A leucine lay on a helical face of the target, a bacterial DUF1048 domain-containing protein, with aspartates to one side and phenylalanines nearby. The binder modelled against this face was a nanobody. Every structure and outcome here was a computational prediction, and none came from an assay.

Target sequence: MGTEPGEQKNRYLRYLEVVTGSFEEKRRYRQCKERIERLPHDYRTAVEALQRYMQHFGPDQSESLVTMLEDLTDLFEQSTADGIPLREVVGEDPVEFAETFLRNYPGGSWIRRERDRLTKAIDRVTGGMQ

Starting nanobody: QVQLQESGGGLVQPGGSLRLSCAASGFISSSFVDSWVRQAPGEGREWVSDIKLSDGNTFYADSVKGRFTIARDNVKNTLYLLMDSLKSDDTAVYYCARSFLLGSRGLRIYIHWGQGTQVTVSS

Modelled complex:
Amino acid sequence: MGTEPGEQKNRYLRYLEVVTGSFEEKRRYRQCKERIERLPHDYRTAVEALQRYMQHFGPDQSESLVTMLEDLTDLFEQSTADGIPLREVVGEDPVEFAETFLRNYPGGSWIRRERDRLTKAIDRVTGGMQ
Amino acid sequence: QVQLQESGGGLVQPGGSLRLSCAASGFISSSFVDSWVRQAPGEGREWVSDIKLSDGNTFYADSVKGRFTIARDNVKNTLYLLMDSLKSDDTAVYYCARSFLLGSRGLRIYIHWGQGTQVTVSS
């Protein structure tokens, strides 16, 4: 088995949510995929990796996910058209870029929110007894 | 590699003035918007000012309009914030940020942040 069940299942469920959304959401998603396929190889590879990250750690509502994928696609298309080197867009830390990108959206980084909740819960118990 | 480095913060009395600088390295594009954003202790981030690299147009939060001026030196790739008539509630860490302006929906997406510089307005 080359695929972890939990990760593959979560990715599949997010794709199903996009596919089962409104006709307009499905159309927008398909158009993004076609646009991404036309990017230069390096840019396409980066966008596909960022898409995967956002599908796992981004928002869980289909409309929000499609909007974010459109914005990501627009950003990289404009970067290509403007001649901005890929490294100048993403920087040296792709995870930091992805998290910075997600912070542009309300509820965009649910894992950061859960990390904050955990920290605050522990601080409340230990900080109150300090 | 893109780096944003703020400087020029410090302690100043109410009514005083201060100039912040943000040295940028890397590529310059008309798709960028450079910004100042501040964060007071215990508060969320508060947008302060923008300058569009495409046309030089500037924008200000109501709380700072008329007191602060954003400017950019394209030759030095340096962003400035000139702060006048400082008040105690201007006390914050000031960040420079770079955004990508998406033409498709007029949205601004922050892509890079500096480390921040402290401004303290205290008597």
């Amino acid at each position: 088995m080359g695929t972890e069940p939990g990760e593959q299942k979560n990715r599949y469920l997010r794709y199903l949510e996009v596919v089962t959304g409104s006709f307009e959401e499905k159309r927008r998603y398909r158009q993004c995929k076609e646009r991404i396929e036309r990017l230069p190889h390096d840019y396409r590879t980066a966008v596909e990796a960022l898409q995967r990250y956002m599908q796992h750690f981004g928002p869980d509502q289909s409309e929000s996910l499609v909007t974010m994928l459109e914005d990501l696609t627009d950003l990289f298309e404009q970067s290509t058209a403007d001649g901005i080197p890929l490294r100048e867009v993403v920087g040296e830390d792709p995870v930091e870029f992805a998290e910075t990108f997600l912070r542009n959206y309300p509820g965009g980084s649910w894992i950061r929110r859960e990390r904050d909740r955990l920290t605050k819960a522990i601080d409340r118990v230990t900080g109150g007894m300090q | 590699q893109v780096q944003l480095q703020e400087s020029g913060g410090g302690l100043v009395q109410p009514g005083g003035s201060l100039r912040l600088s943000c040295a940028a390295s890397g590529f310059i594009s008309s798709s960028f918007v450079d910004s100042w954003v501040r964060q007071a202790p215990g508060e969320g981030r508060e947008w302060v000012s923008d300058i569009k690299l495409s046309d030089g147009n500037t924008f200000y939060a109501d709380s700072v309009k008329g007191r602060f001026t954003i400017a950019r030196d394209n030759v030095k790739n340096t962003l400035y914030l000139l702060m006048d008539s400082l008040k105690s509630d201007d006390t914050a860490v000031y960040y420079c940020a770079r955004s990508f302006l998406l033409g498709s929906r007029g949205l601004r997406i922050y892509i890079h942040w500096g480390q921040g510089t402290q401004v303290t307005v205290s008597s």

Numbering ran sequentially along each chain, without an antibody scheme. In the starting design, the first incumbent, the binder's CDR3 covered that leucine, Leu75, and reached target Asp71, Gln78, Phe97, Phe101 and Asn104. CDR1 rested around target Ile84 and Glu88.

Once S31Q and Y110D were made, the binder was predicted to grip far more loosely than the incumbent. Binder Ser31 in CDR1 had hydrogen-bonded to target Asp82, and the backbone of Tyr110 in CDR3 to target Asn104. The variant could not be placed reliably, leaving the responsible mutation unknown. Both were dropped.

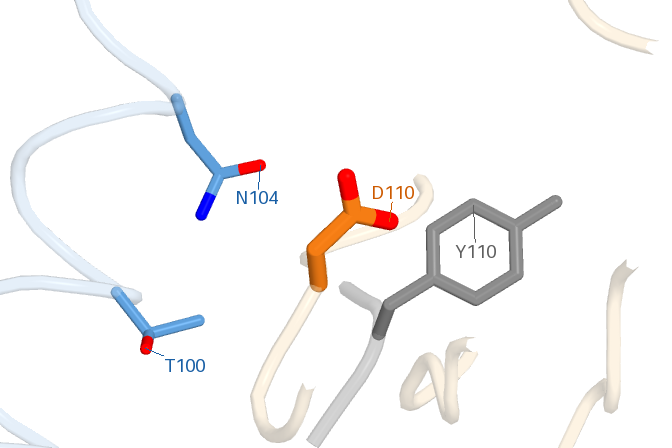
Y110D beside target Thr100 and Asn104, with the old side chain gray, the new one orange and target residues blue. The close-ups each come from a single predicted structure, whose polar contacts are dashed; the description keeps to bonds found in a majority of the models.

G26Y, K52R, L102T and Y110F against the incumbent: far stronger in the prediction, and all four were kept. In CDR3, Leu102 had lain against target Asp71, Asp74 and Leu75, whereas Thr102 met only Asp71. A smaller, polar residue may have suited those carboxylates better, though no mutation was isolated. Binder Phe110 preserved the backbone bond to target Asn104, while Tyr26 in CDR1 and Arg52 in CDR2 made no lasting contact. Elsewhere, binder Ser25 gained a hydrogen bond to target Glu88 as binder Phe27 lost its own.

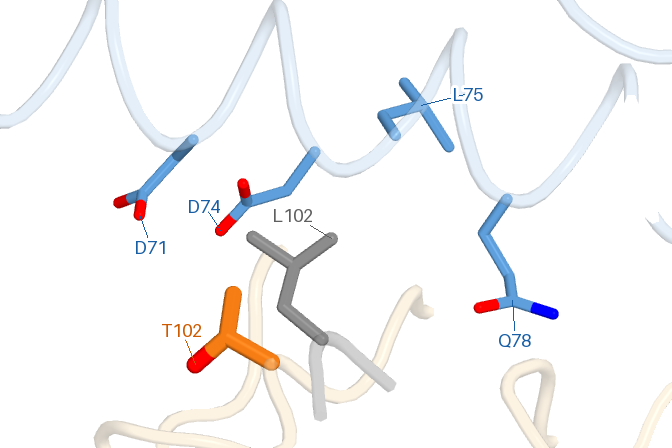
L102T with target Asp71, Asp74, Leu75 and Gln78.

Under F32Y and I111E, computed affinity moved sharply downward, and the incumbent stood. Binder Phe32 in CDR1 had nestled against target Leu75 and Ile84, and Ile111 in CDR3 against target Phe97. No trustworthy pose emerged, but bringing a hydroxyl and a charge to these nonpolar surfaces plausibly carried a desolvation cost.

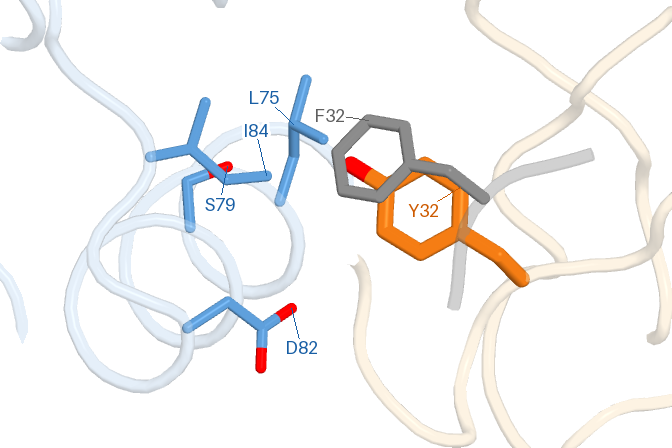
F32Y near target Leu75, Ser79, Asp82 and Ile84.

With T102N and S104K, both in CDR3, predicted binding improved, and this design became the incumbent. Where Thr102 had only leaned on target Asp71, the asparagine amide hydrogen-bonded to Asp71 and Asp74. Binder Ser104 had lacked a stable partner, whereas Lys104 formed salt bridges with target Asp74 and Glu77. Together these pairings apparently outweighed the lysine's closeness to the positive target Arg35.

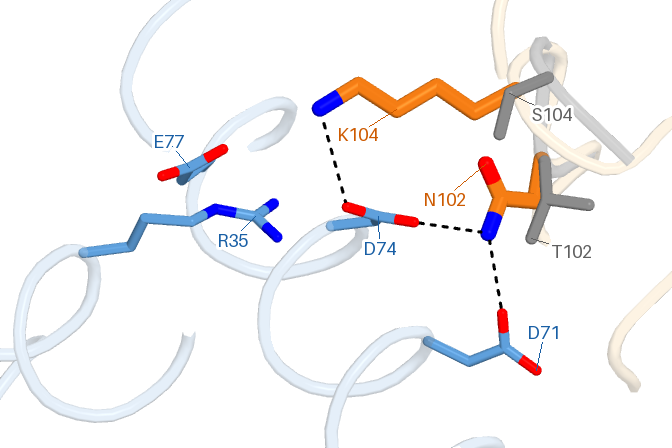
T102N and S104K with target Arg35, Asp71, Asp74 and Glu77.

Once R105G and I109Y were made in CDR3, the modelled grip was far looser than the incumbent's. Binder Arg105 had formed a salt bridge with target Asp71, and binder Ile109 had fitted among target Asp71, Phe101 and Asn104. Glycine could not supply that bridge and tyrosine may have been too bulky, but there was no dependable pose to check. Neither was kept.

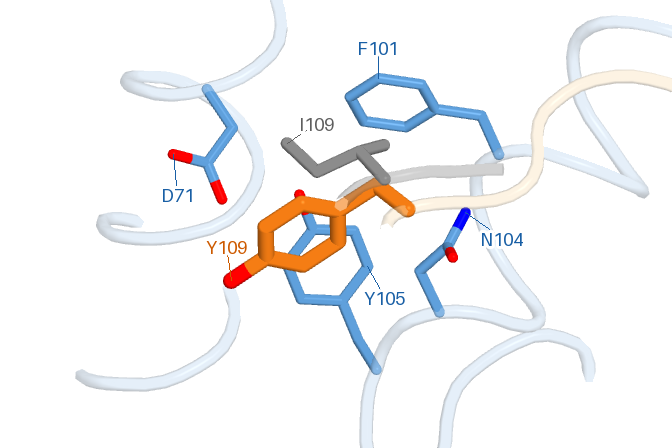
I109Y, laid onto the earlier design's pose, with target Asp71, Phe101, Asn104 and Tyr105.

S54G and L107V, set against the incumbent, were computed to be stronger and were carried forward. Neither binder position, 54 in CDR2 or 107 in CDR3, touched the target consistently before or after, so the contacts did not explain the gain.

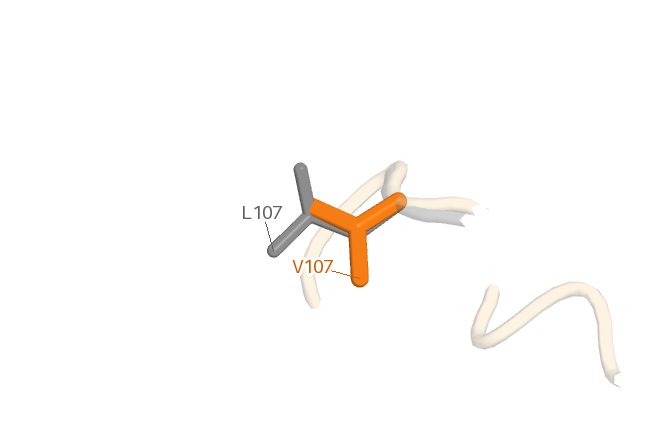
L107V, with no target residue close enough to be drawn.

Under F32W, N102L, I109W and F110Y, predicted affinity fell steeply, and the set was discarded. The pose shifted. Binder Trp32 left target Leu75 for Gln78 and a hydrogen bond to Asp82, while binder Trp109 spread over target Leu75, Phe97, Thr100 and Phe101. Binder Leu102 gave up the hydrogen bonds to the target aspartates, and Tyr110 lost the backbone bond to target Asn104. Tyrosine had made that bond in the starting design, so the larger rings may instead have displaced the loop.

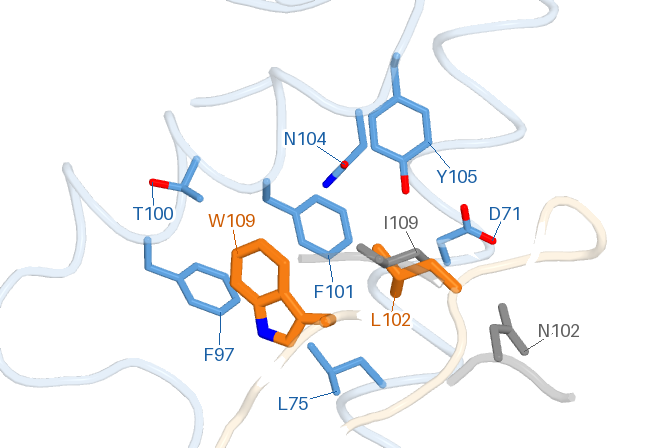
I109W and N102L among target Asp71, Leu75, Phe97, Phe101 and Asn104.

With F27L, I28L, R108Q and I111L, modelled binding held about steady, and the incumbent stayed. In CDR1, Leu27 retained contact with target Ile84 and Glu88, and position 28 lost only a faint touch on target Asp82. In CDR3, Gln108 grazed target Asn104 as arginine had, and Leu111 extended from target Phe97 to Leu75 and Phe101. These mostly conservative swaps seemed tolerated, with no net benefit from the wider contact.

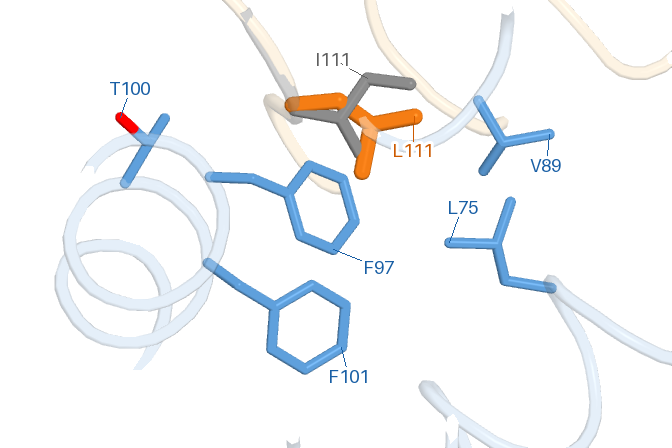
I111L with target Leu75, Val89, Phe97, Thr100 and Phe101.

Once F27W, F100I, K104H and R105E were made, the binder was expected to hold far more loosely, and none was retained. Binder Trp27 covered more surface around target Ile84, but Ile100 in CDR3 kept only target Leu75, where phenylalanine had also reached Asp74 and Gln78. Binder His104 traded the lysine's salt bridges for contact with target Thr67 and a hydrogen bond to Glu70. Binder Glu105 lost target Thr67 and Asp71, probably repelled by the acidic surface.

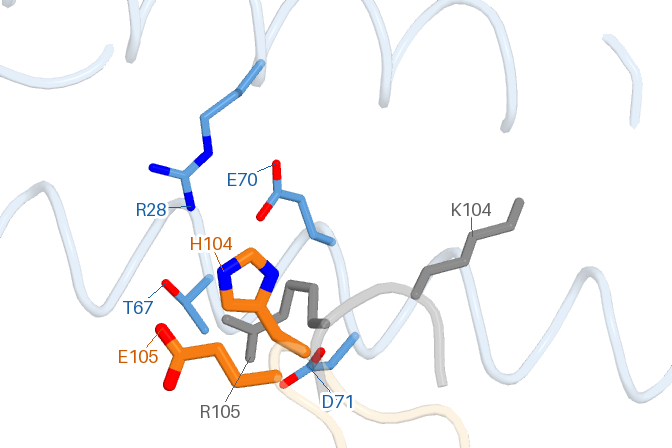
K104H and R105E, with the old binder laid onto the new pose, near target Arg28, Thr67, Glu70 and Asp71.

F100L and I111Y against the incumbent: far weaker by computation, and both were dropped. Binder Leu100 still met target Asp74 and Leu75 but fell short of Gln78, while binder Tyr111 touched target Leu75 as well as Phe97. Hydrogen bonds from binder Asn102 to target Asp74 and from binder Ser25 to target Glu88 disappeared, suggesting a disturbance beyond the mutated sites.

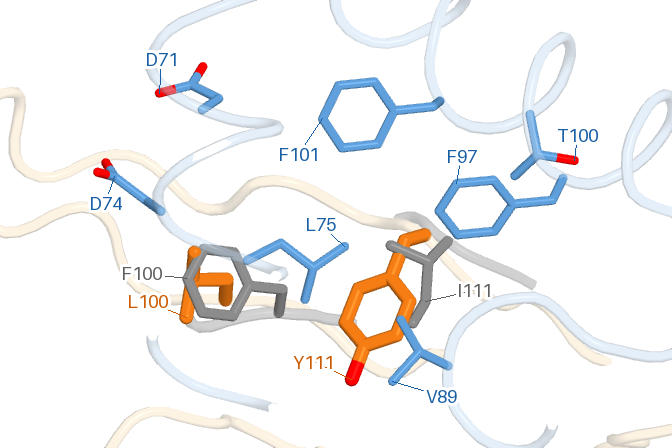
F100L and I111Y with target Asp74, Leu75, Phe97 and Phe101.

Under F27I and F100L, modelled affinity moved far downward, leaving the incumbent in place. Binder Ile27 lost target Ile84 and only brushed Glu88. Binder Leu100 again missed target Gln78, and the same hydrogen bonds from binder Asn102 and Ser25 vanished. The repetition pointed toward the shared F100L, although it was never tried alone.

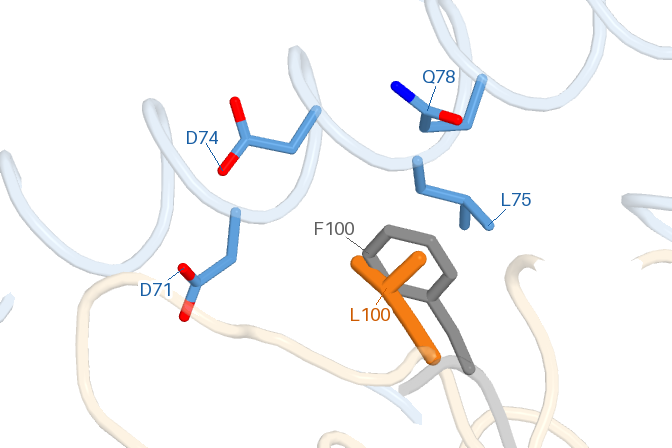
F100L beside target Asp71, Asp74, Leu75 and Gln78.

With F100H and I111K, predicted binding weakened greatly, and the pair was set aside. Binder Phe100 and Ile111 had covered target Leu75 and Phe97, respectively. The variant found no convincing placement, so it remained an inference that a polar ring and a charged amine made poor partners for those hydrophobic residues.

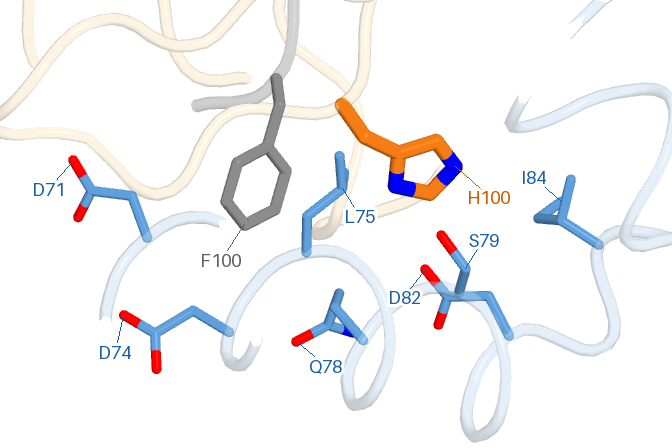
F100H among target Asp74, Leu75, Gln78 and Ile84.

Once S31R and F100E were made, the computed grip was much looser than the incumbent's, and neither was kept. Binder Arg31 stayed on target Gln78 and added a hydrogen bond to Ser79 and a salt bridge with Asp82. Binder Glu100, however, retained only target Leu75, and hydrogen bonds from binder Asn102 to target Asp71 and binder Ser29 to target Asp82 were lost. A carboxylate beside a leucine and aspartates probably cost more than the arginine returned.

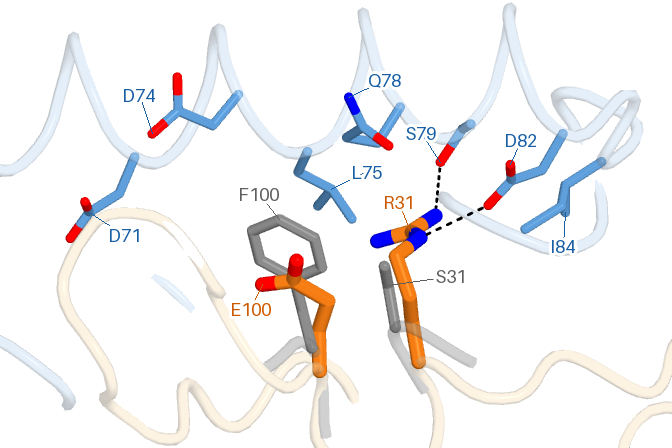
S31R and F100E with target Asp74, Leu75, Gln78, Ser79 and Asp82.

I109T and I111E, compared with the incumbent, were predicted to be far weaker and were discarded. The binder's isoleucines had lain against target Phe101 and Phe97, respectively. As in the other designs with a charge at position 111, no reliable pose resulted, consistent with this aromatic patch preferring nonpolar cover.

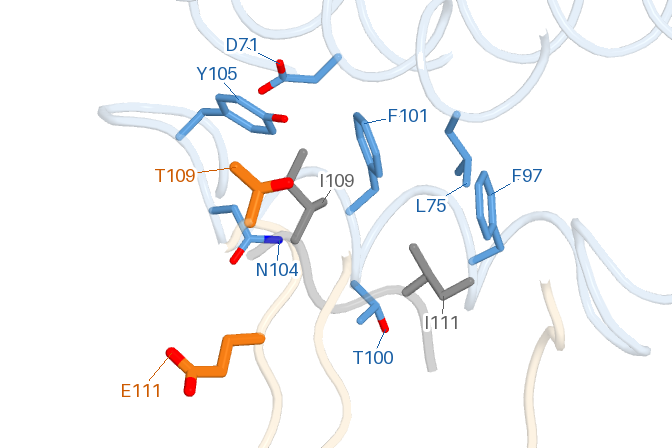
I109T and I111E near target Leu75, Phe97, Phe101 and Asn104.

Under N102T, K104P, V107P and F110Y, expected affinity dropped sharply, and the incumbent remained. The binder sat in a different pose. Its Thr102 left the aspartates and skimmed target Glu88 and Val89, its Pro104 lost the salt bridges, and its Tyr110 exchanged the bond to target Asn104 for a slight touch on Gln78. Binder Pro107 newly met target Ile84 and Glu88. The prolines, which restrict the backbone, may have reshaped CDR3.

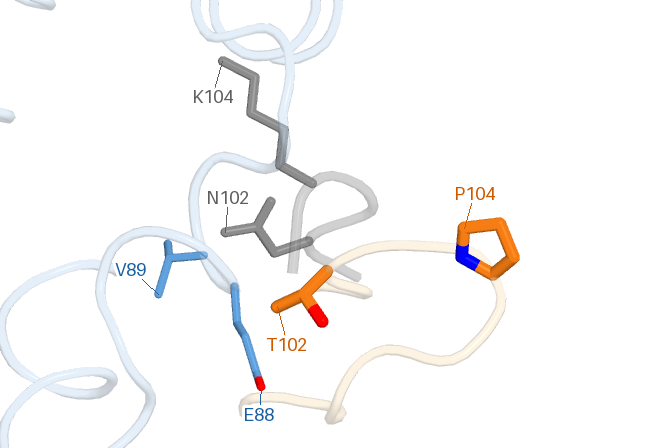
N102T and K104P, with the old binder laid onto the new pose, near target Glu88 and Val89.

The best design overall was the incumbent established by S54G and L107V. It differed from the start by G26Y, K52R, S54G, L102N, S104K, L107V and Y110F, and was predicted to bind far better, with a confidently modelled interface.

Final nanobody: QVQLQESGGGLVQPGGSLRLSCAASYFISSSFVDSWVRQAPGEGREWVSDIRLGDGNTFYADSVKGRFTIARDNVKNTLYLLMDSLKSDDTAVYYCARSFLNGKRGVRIFIHWGQGTQVTVSS

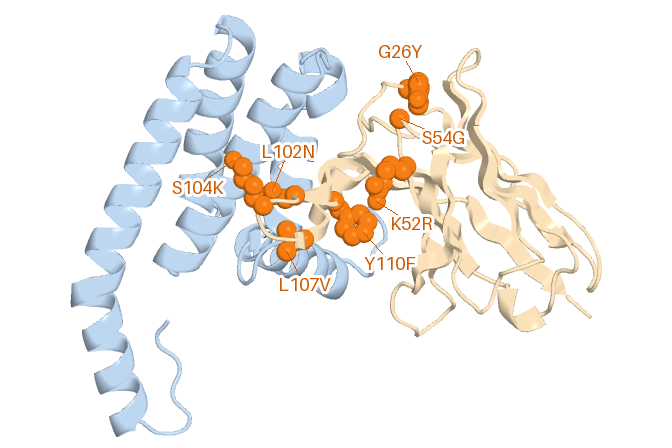
The whole final complex, with the target pale blue, the binder pale orange and side chains that differ from the start as orange spheres.

The predictions favored a binder that covered the target's hydrophobic residues with closely fitting nonpolar side chains: Phe100 over target Leu75 and Gln78, Phe32 on target Leu75 and Ile84, Phe27 on target Ile84, and Ile109 and Ile111 on target Phe101 and Phe97. Leucine appeared acceptable at binder positions 27 and 111. Along the target's acidic edge of Asp71, Asp74 and Glu77, they favored hydrogen-bond donors and positive charge, supplied by binder Asn102, Lys104 and Arg105. Binder position 110 held target Asn104 through its backbone.

The predictions disfavored designs that replaced binder Phe100, charged position 111, enlarged positions 32 or 109, removed the positive charges at 104 or 105, or put prolines into CDR3. Because mutations always came in groups, each of these preferences was an inference, best supported where it recurred, as at positions 100 and 111.